# A nanobody against an MmcQ/YjbR family protein

A loop tryptophan was the landmark of this site on the target, a predicted DNA-binding protein of the MmcQ/YjbR family from Xanthomonadales. No binding was measured here: every structure and every effect is a computed prediction.

Target sequence: MAKKASQRDLDSWLGRLPGVSTDVKWGADLCYLVRDKMFCVYCLEGEGKGSLSFKAGEDRFLELTDRPGFVPAPYLARAHWVKLDDTSVLPREELQALLRQAYDLIVAKLPKKVQKELAAG

Starting nanobody: QVQLVESGGGLVQAGGSLRLSCAASGSISGIYYMGWYRQAPGKERELVAAIRLDDGYTYYADSVKGRFTISRDNAKNTVYLQMNSLKPEDTAVYYCAADEGSEMLIYWGQGTQVTVSS

Folding the sequences together gives this model.
């Protein structure tokens, strides 16, 4: 099994992406956003502490939820989000690629002007 | 399209108690957090307490820990805020809020006034 992804790991991996910001919602959810749209949520508190939810997209939702360790994200499955209760089930390189994909899915739906601004930075 | 209706506010003496209620209706299946914010005149709205509907995890601001309790009745889609040992500093308009995660939308109630007299 791989090493569990920490908040520090996520900050390092996702903080390099253009336009990424963070917000802690409800005192418990660390949200990673681009232009105020979430693409990844890390659970800070409670029984799900350390779990990671992110946008899988329509094309990969069924594929990912069929793999061991993935479930549809509660309350977010209609938006094709998945959840890993334990990130150590994936190699770190694969996890980073999935999180980059989540970011890209959100960016692709932004207005073209915004996409150009993000690419320039 | 979520409507939140608060009730239970009022005037109370310091040391007293109030119980706020918030009933949610409409398209509520995507709501995963509910909670209470408050706003005193001239101050920013602040999160007071929240409950995660997934697992029941509760959050409290430091200023209310040990005095306020958030709870819910899933059958009625209602959350409650039990406010004990009230202080004049708790005087504010209290707003119920609900987070619909897929759209990044927070829905707000109309607010209910809580006034704590000394």
């Amino acid at each position: 099994m791989a090493k569990k992804a920490s908040q520090r790991d996520l900050d390092s991996w996702l903080g390099r992406l253009p336009g990424v910001s963070t917000d802690v919602k409800w005192g418990a959810d660390l949200c990673y956003l681009v232009r105020d749209k979430m693409f990844c949520v890390y659970c800070l508190e409670g029984e799900g502490k350390g779990s990671l939810s992110f946008k899988a997209g329509e094309d990969r939702f069924l594929e990912l939820t069929d793999r061991p360790g993935f479930v549809p994200a509660p309350y977010l499955a209609r938006a094709h989000w998945v959840k890993l209760d334990d990130t150590s089930v994936l190699p770190r390189e694969e996890l980073q690629a999935l999180l980059r994909q989540a970011y890209d899915l959100i960016v692709a739906k932004l207005p073209k002007k915004v996409q150009k601004e993000l690419a320039a930075g | 399209q979520v409507q939140l209706v608060e009730s239970g506010g009022g005037l109370v003496q310091a040391g007293g108690s109030l119980r706020l209620s918030c009933a949610a209706s409409g398209s509520i299946s995507g709501i995963y957090y509910m909670g209470w914010y408050r706003q005193a005149p001239g101050k920013e709205r602040e999160l007071v307490a929240a409950i995660r509907l997934d697992d029941g995890y509760t959050y409290y601001a430091d200023s209310v820990k040990g005095r306020f309790t958030i709870s819910r009745d899933n059958a009625k889609n209602t959350v409650y805020l039990q406010m004990n040992s009230l202080k004049p500093e708790d005087t504010a308009v209290y707003y119920c809020a609900a987070d619909e995660g897929s759209e990044m939308l927070i829905y707000w109630g109309q607010g209910t006034q809580v006034t704590v007299s000394s």

Numbering runs sequentially along each chain, without an antibody scheme. The tryptophan, target W26, lay against binder Y33, Y37, L47, A50 and D99. Nearby, target D29 took a hydrogen bond from binder Y33 and a salt bridge from binder R52, while target Y75 met binder Y32 and D54. All mutations were in the binder, and each variant was built on and compared with the reference, the best design up to that point.

## Around target W26 and D29

Once E100D and G101Y were made in CDR3, the binder was predicted to grip more tightly, and this variant became the reference. G101 had only grazed target M38 and L76, whereas the tyrosine lay against both, reached K25 and hydrogen-bonded to D29. Neither acid at binder position 100 held a steady contact, so the ring was the likelier cause, though it was not tested alone. Binder D54 also gained contacts with target P74 and K83.

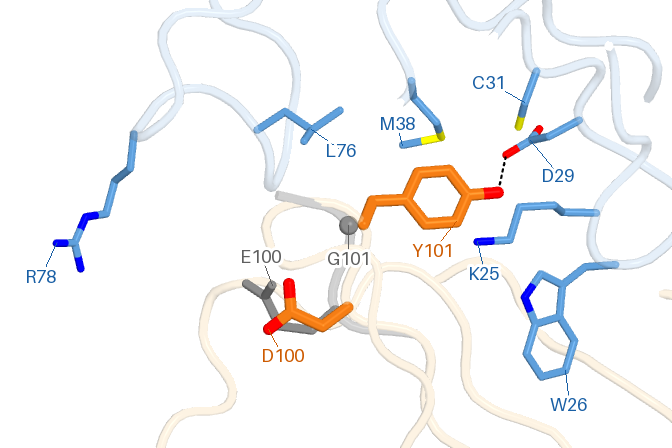
G101Y and E100D near target K25, D29, M38 and L76, with old side chains gray, new ones orange and target residues blue. Here and below, any dashes link polar atoms that lie close in one sampled model; the text counts only contacts that most of the models share.

The Y33R variant, in CDR1, looked like a far worse binder in the prediction. The tyrosine had covered target W26 and hydrogen-bonded to D29; with arginine, no reliable complex emerged. A flexible cation was presumably a poor substitute for a flat ring, even beside an aspartate.

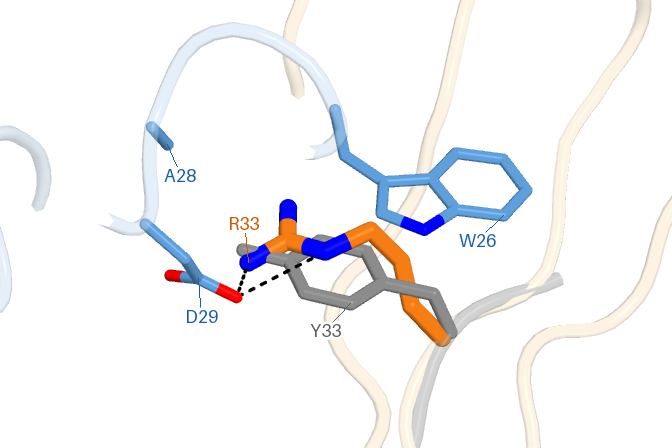
Y33R with target W26, A28 and D29.

With D55N introduced in CDR2, predicted affinity fell. The aspartate had only brushed target E47 and G48, and the amide held nothing steadily. The visible losses were next door: binder R52 let go of target D29 and the E45 backbone, and binder D54 lost its salt bridge to target K83. The aspartate may have helped position its neighbours.

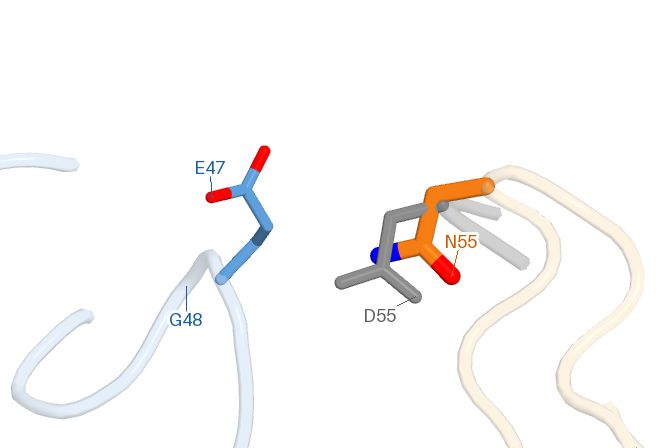
D55N beside target E47 and G48.

Given Y33H, modelled binding stayed about level, and the reference kept its tyrosine. Histidine still rested on target W26 but lost the contacts with D29, suggesting that a ring against the tryptophan mattered more than that hydrogen bond.

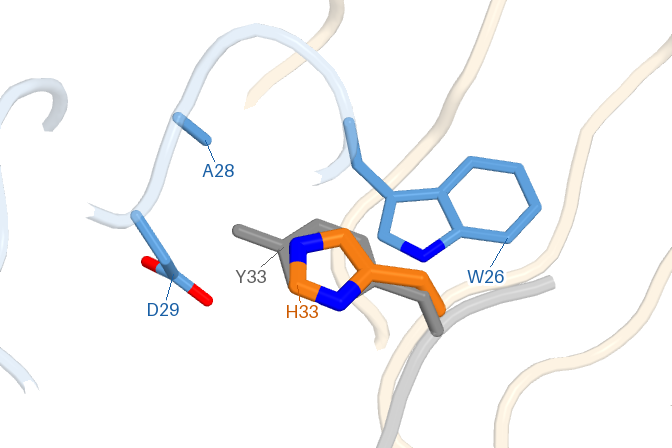
Y33H with target W26, A28 and D29.

Next came Y33H with Y57L and S102E, and predicted affinity worsened. This time the histidine did hydrogen-bond to target D29, and binder E102 formed a salt bridge with target R78. The leucine in CDR2 kept target E45 and G46 but lost A28. Since Y33H alone had been neutral, suspicion fell on the other mutations, which were not separated.

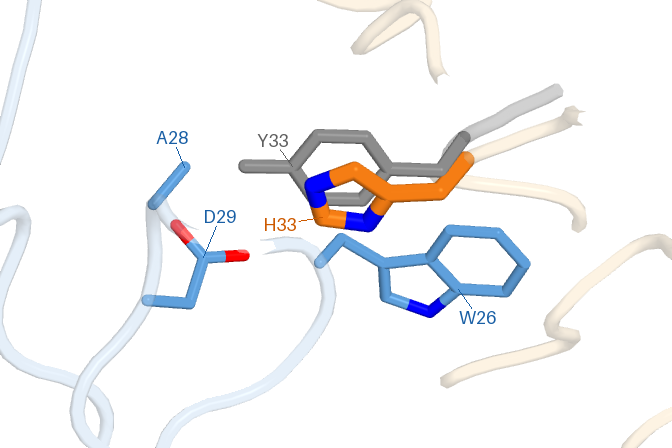
Y33H, from the triple variant, with target W26, A28 and D29.

R52G and L53V together made predicted binding far weaker. Binder R52 had tied target D29 to the E45 backbone, and binder L53 had touched target Y75 and made a backbone hydrogen bond with it. The variant had no trustworthy pose; losing the arginine was a plausible cause, but the valine could not be cleared.

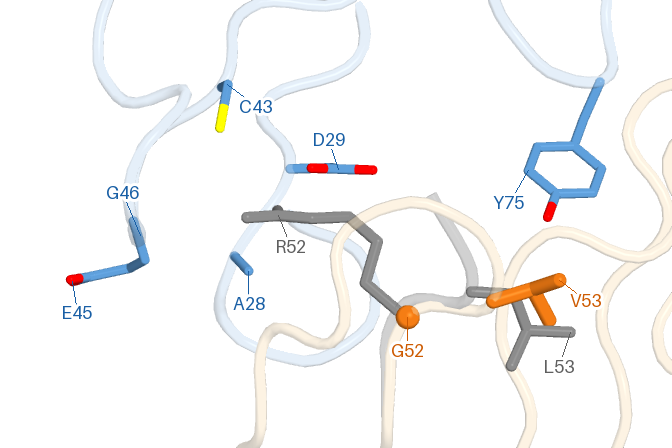
R52G and L53V laid onto the earlier design's pose, near target D29, E45 and Y75.

## Target M38 and Y75

Once CDR3 carried M104E, the binder was expected to hold on more tightly, and this became the reference. Like methionine, glutamate lay along target K37 and M38, but it added a hydrogen bond to the M38 backbone. It seemed to keep the packing while supplying a better polar acceptor.

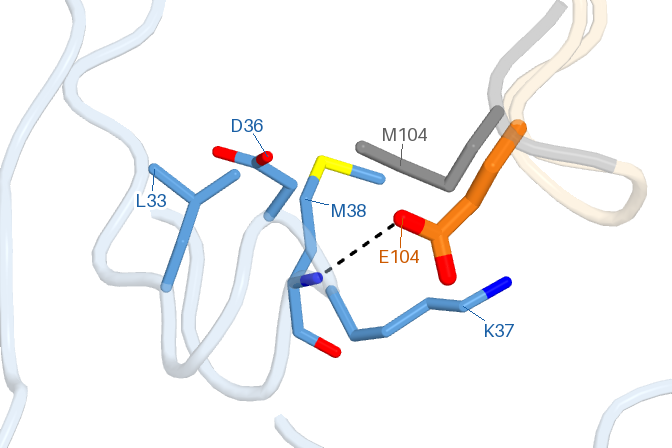
M104E beside target K37 and M38.

The variant with Y32D and L53R looked like a worse binder in the model. The aspartate still touched target Y75, and arginine packed against it where leucine now made only glancing contact. Binder D100 gained a salt bridge to target R78, among other additions, but binder E104 lost its hold on target M38.

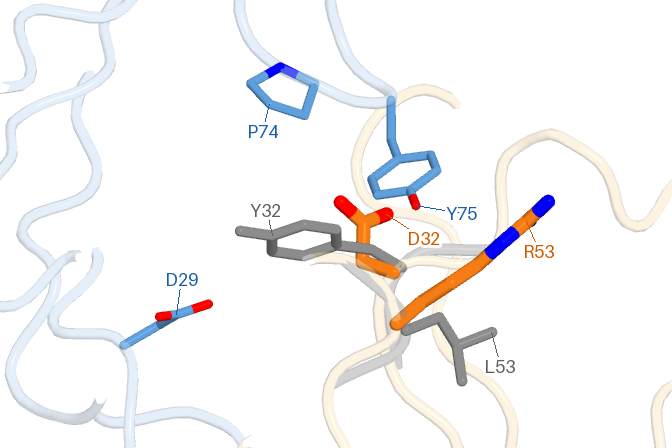
Y32D and L53R near target D29, P74 and Y75.

With L53R, D54G and L105Y introduced, predicted affinity rose, and all three were carried forward. Arginine again lay on target Y75, while glycine gave up the aspartate's packing against P74 and Y75. Binder D55 settled against target E47 and hydrogen-bonded to its backbone despite their like charges. Position 105 in CDR3 had no steady contact before or after. CDR2 may have fitted better, but no single mutation could be credited.

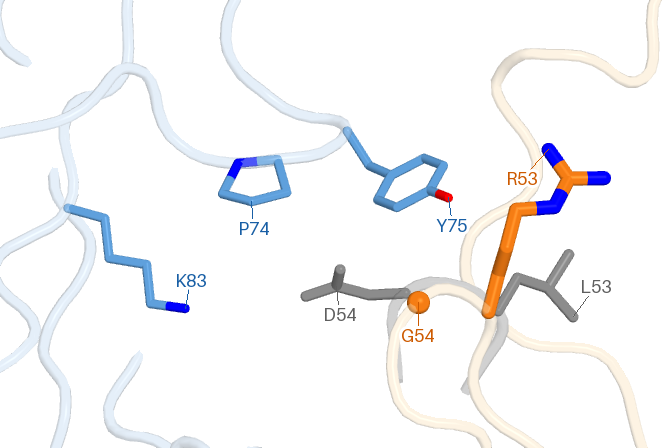
D54G and L53R near target P74, Y75 and K83.

Given Y32D alone, predicted binding dropped. Both side chains touched target Y75, and binder S102 even gained a hydrogen bond to target R78, so the contacts did not explain the loss. A small carboxylate may simply be a poorer partner for a ring, which would also fit the earlier double mutant.

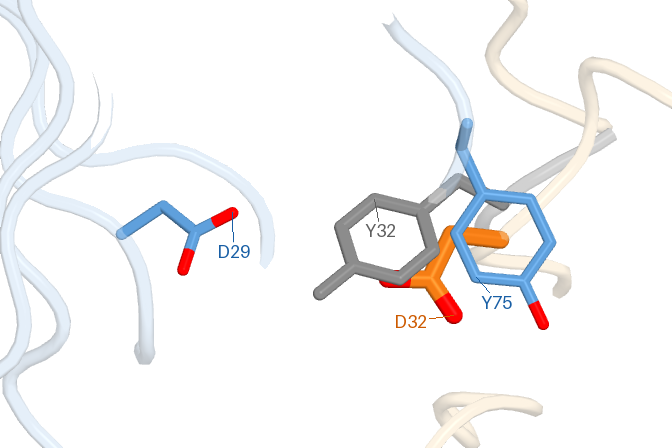
Y32D with target D29 and Y75.

## Target E47 and the Y75–R78 loop

D55E followed, and computed affinity worsened. The longer acid formed a salt bridge with target K83 but abandoned the packing and backbone hydrogen bond at E47. Keeping the charge was apparently not enough.

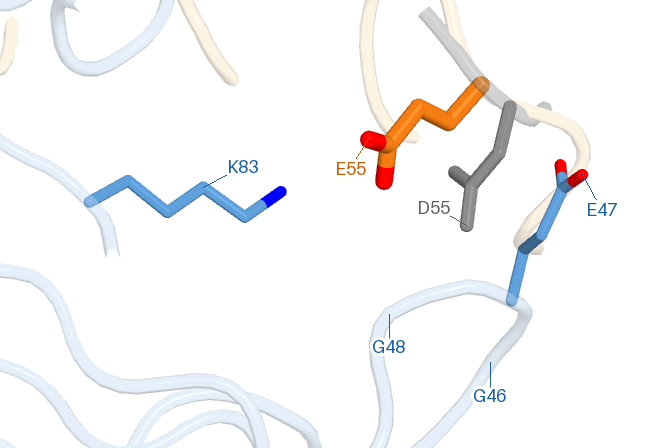
D55E among target G46, E47, G48 and K83.

S29N, D55S and Y59F together made modelled binding weaker. Binder position 29, in CDR1, still only skimmed target Y75. Serine 55 removed the charge repulsion and hydrogen-bonded to target E47, though the backbone bond was gone, and phenylalanine 59 touched target W26 as well as G27. These reasonable-looking contacts left the loss unexplained.

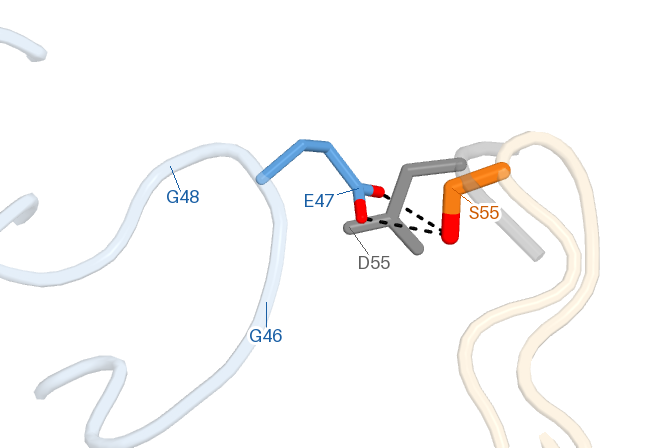
D55S beside target G46, E47 and G48.

Once S29D, Y32D and Y101L were made, the predicted grip was far looser. Leucine kept target M38 and L76 and touched Y75, but lost K25 and D29. The new aspartate at 32 sat unfavourably near target D29, the one at 29 hardly engaged, and binder R53 came off target Y75. With Y32D already unfavourable alone, the leucine's share was uncertain.

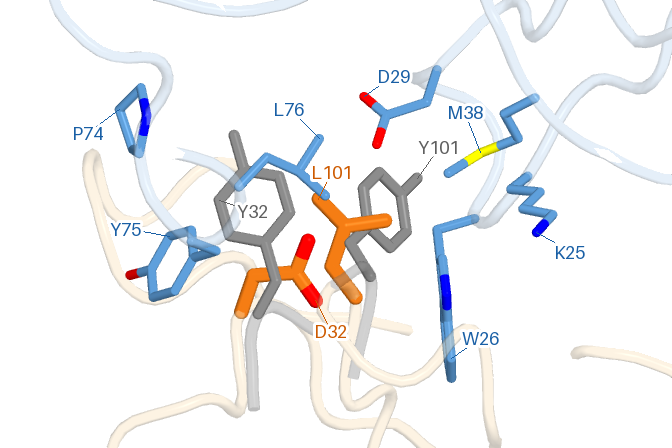
Y101L and Y32D near target K25, D29, M38, Y75 and L76.

The S102A variant looked like a better binder in the prediction and became the reference. Serine had hovered at the edge of target Y75, L76 and A79, whereas alanine packed against L76 and R78. A methyl group probably suited the leucine and the arginine's aliphatic stem better than a hydroxyl did.

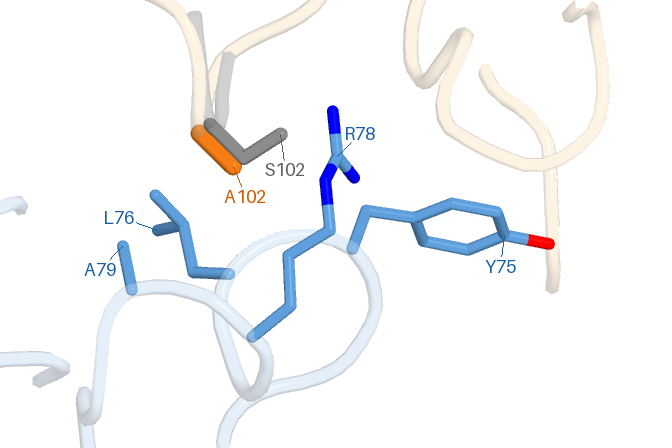
S102A among target Y75, L76, R78 and A79.

With Y57I introduced, expected affinity fell. The tyrosine had spanned target A28, E45 and G46; isoleucine reached only G46, and binder D55 lost target E47. As with leucine earlier, a branched side chain seemed unable to cover this stretch.

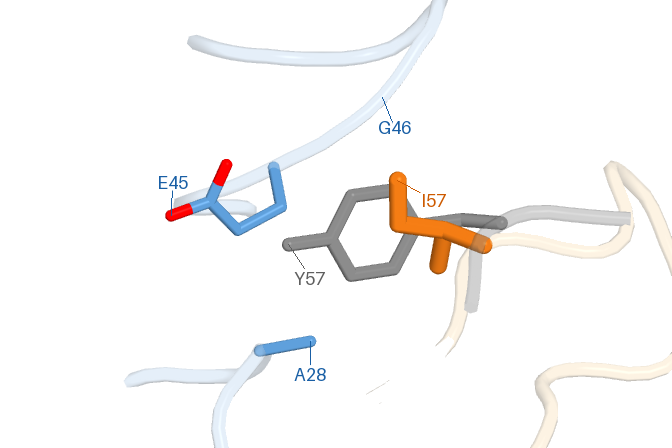
Y57I with target A28, E45 and G46.

Given D100L, predicted binding dropped. In the reference the aspartate formed a salt bridge with target R78, and leucine found no lasting partner. Losing that charge pair was the simplest explanation.

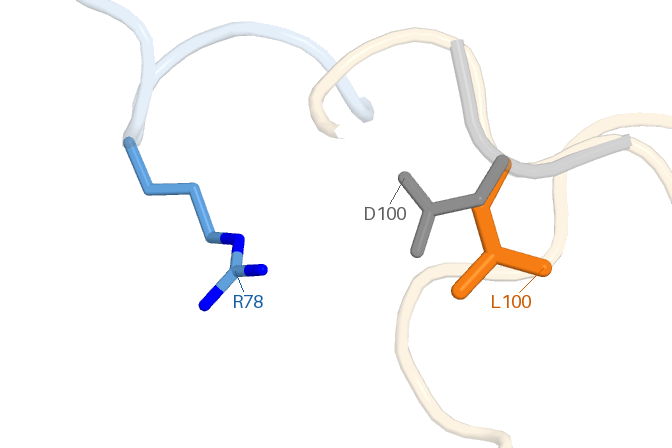
D100L near target R78.

## The target's K25–D29 stretch

Y101H was tried next, and predicted affinity worsened sharply. Like leucine, histidine touched target M38, Y75 and L76 but missed K25 and D29, and binder D99 lost its salt bridge to target K25. This position appeared to need the tyrosine's full reach, including its hydroxyl.

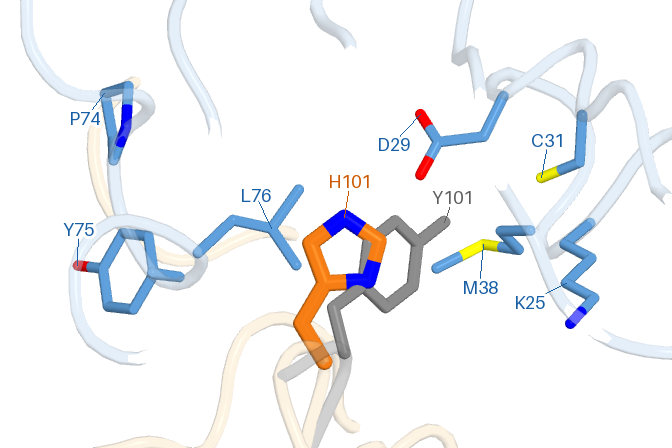
Y101H near target K25, D29, M38, Y75 and L76.

S29G, Y57W and D99S together made computed binding far weaker. Glycine changed little at target Y75, and tryptophan kept the tyrosine's partners. Serine 99 still touched target W26 but lost both the hydrogen bond to it and the salt bridge to K25. Despite some new packing elsewhere, binder D100 also lost target R78, and binder Y101 lost target K25. D99S was the natural suspect, although it was never isolated.

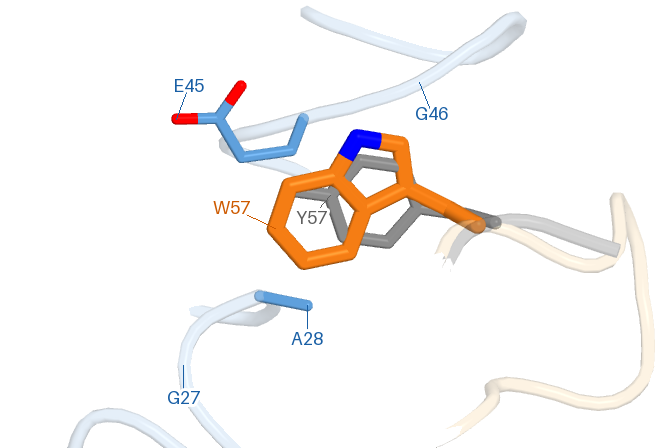
Y57W with target G27, A28, E45 and G46.

## The interface as a whole

The best design was the S102A variant, carrying L53R, D54G, E100D, G101Y, S102A, M104E and L105Y. It was predicted to bind far better than the starting nanobody, with a confidently modelled interface.

Final nanobody: QVQLVESGGGLVQAGGSLRLSCAASGSISGIYYMGWYRQAPGKERELVAAIRRGDGYTYYADSVKGRFTISRDNAKNTVYLQMNSLKPEDTAVYYCAADDYAEEYIYWGQGTQVTVSS

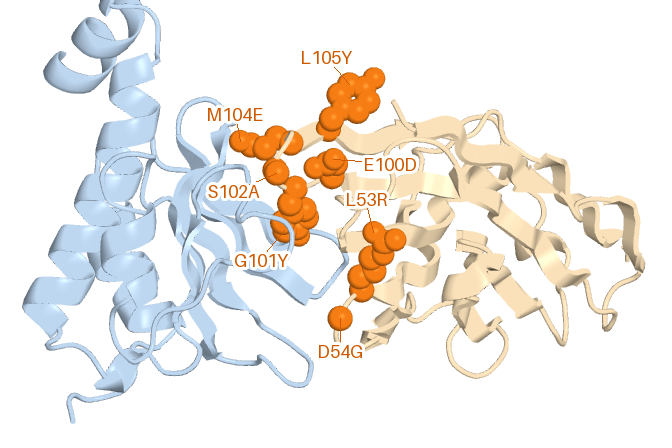
The final complex, with the target pale blue, the binder pale orange and side chains that differ from the start as orange spheres.

The predictions favoured enclosing target W26 with a ring at binder 33, tyrosine or histidine, alongside the untested Y37, L47 and A50. They favoured a tyrosine at binder 101, reaching from target M38 and L76 to K25 and D29. Binder R52 and D99 supplied complementary charges for target D29 and K25, though both were changed only in combination.

Around that core, the models preferred aspartate at binder 100 and alanine at 102 for target R78 and L76, and glutamate at 104 for the target M38 backbone. They also favoured tyrosine at binder 32 against target Y75, tyrosine at 57 across target A28, E45 and G46, and aspartate at 55 despite the neighbouring target E47.

They disfavoured arginine at binder 33, aspartate at 32, branched aliphatics at 57, leucine at 100 and shorter side chains at 101. A new salt bridge was no guarantee of better predicted binding when it came at the cost of existing packing or a backbone hydrogen bond.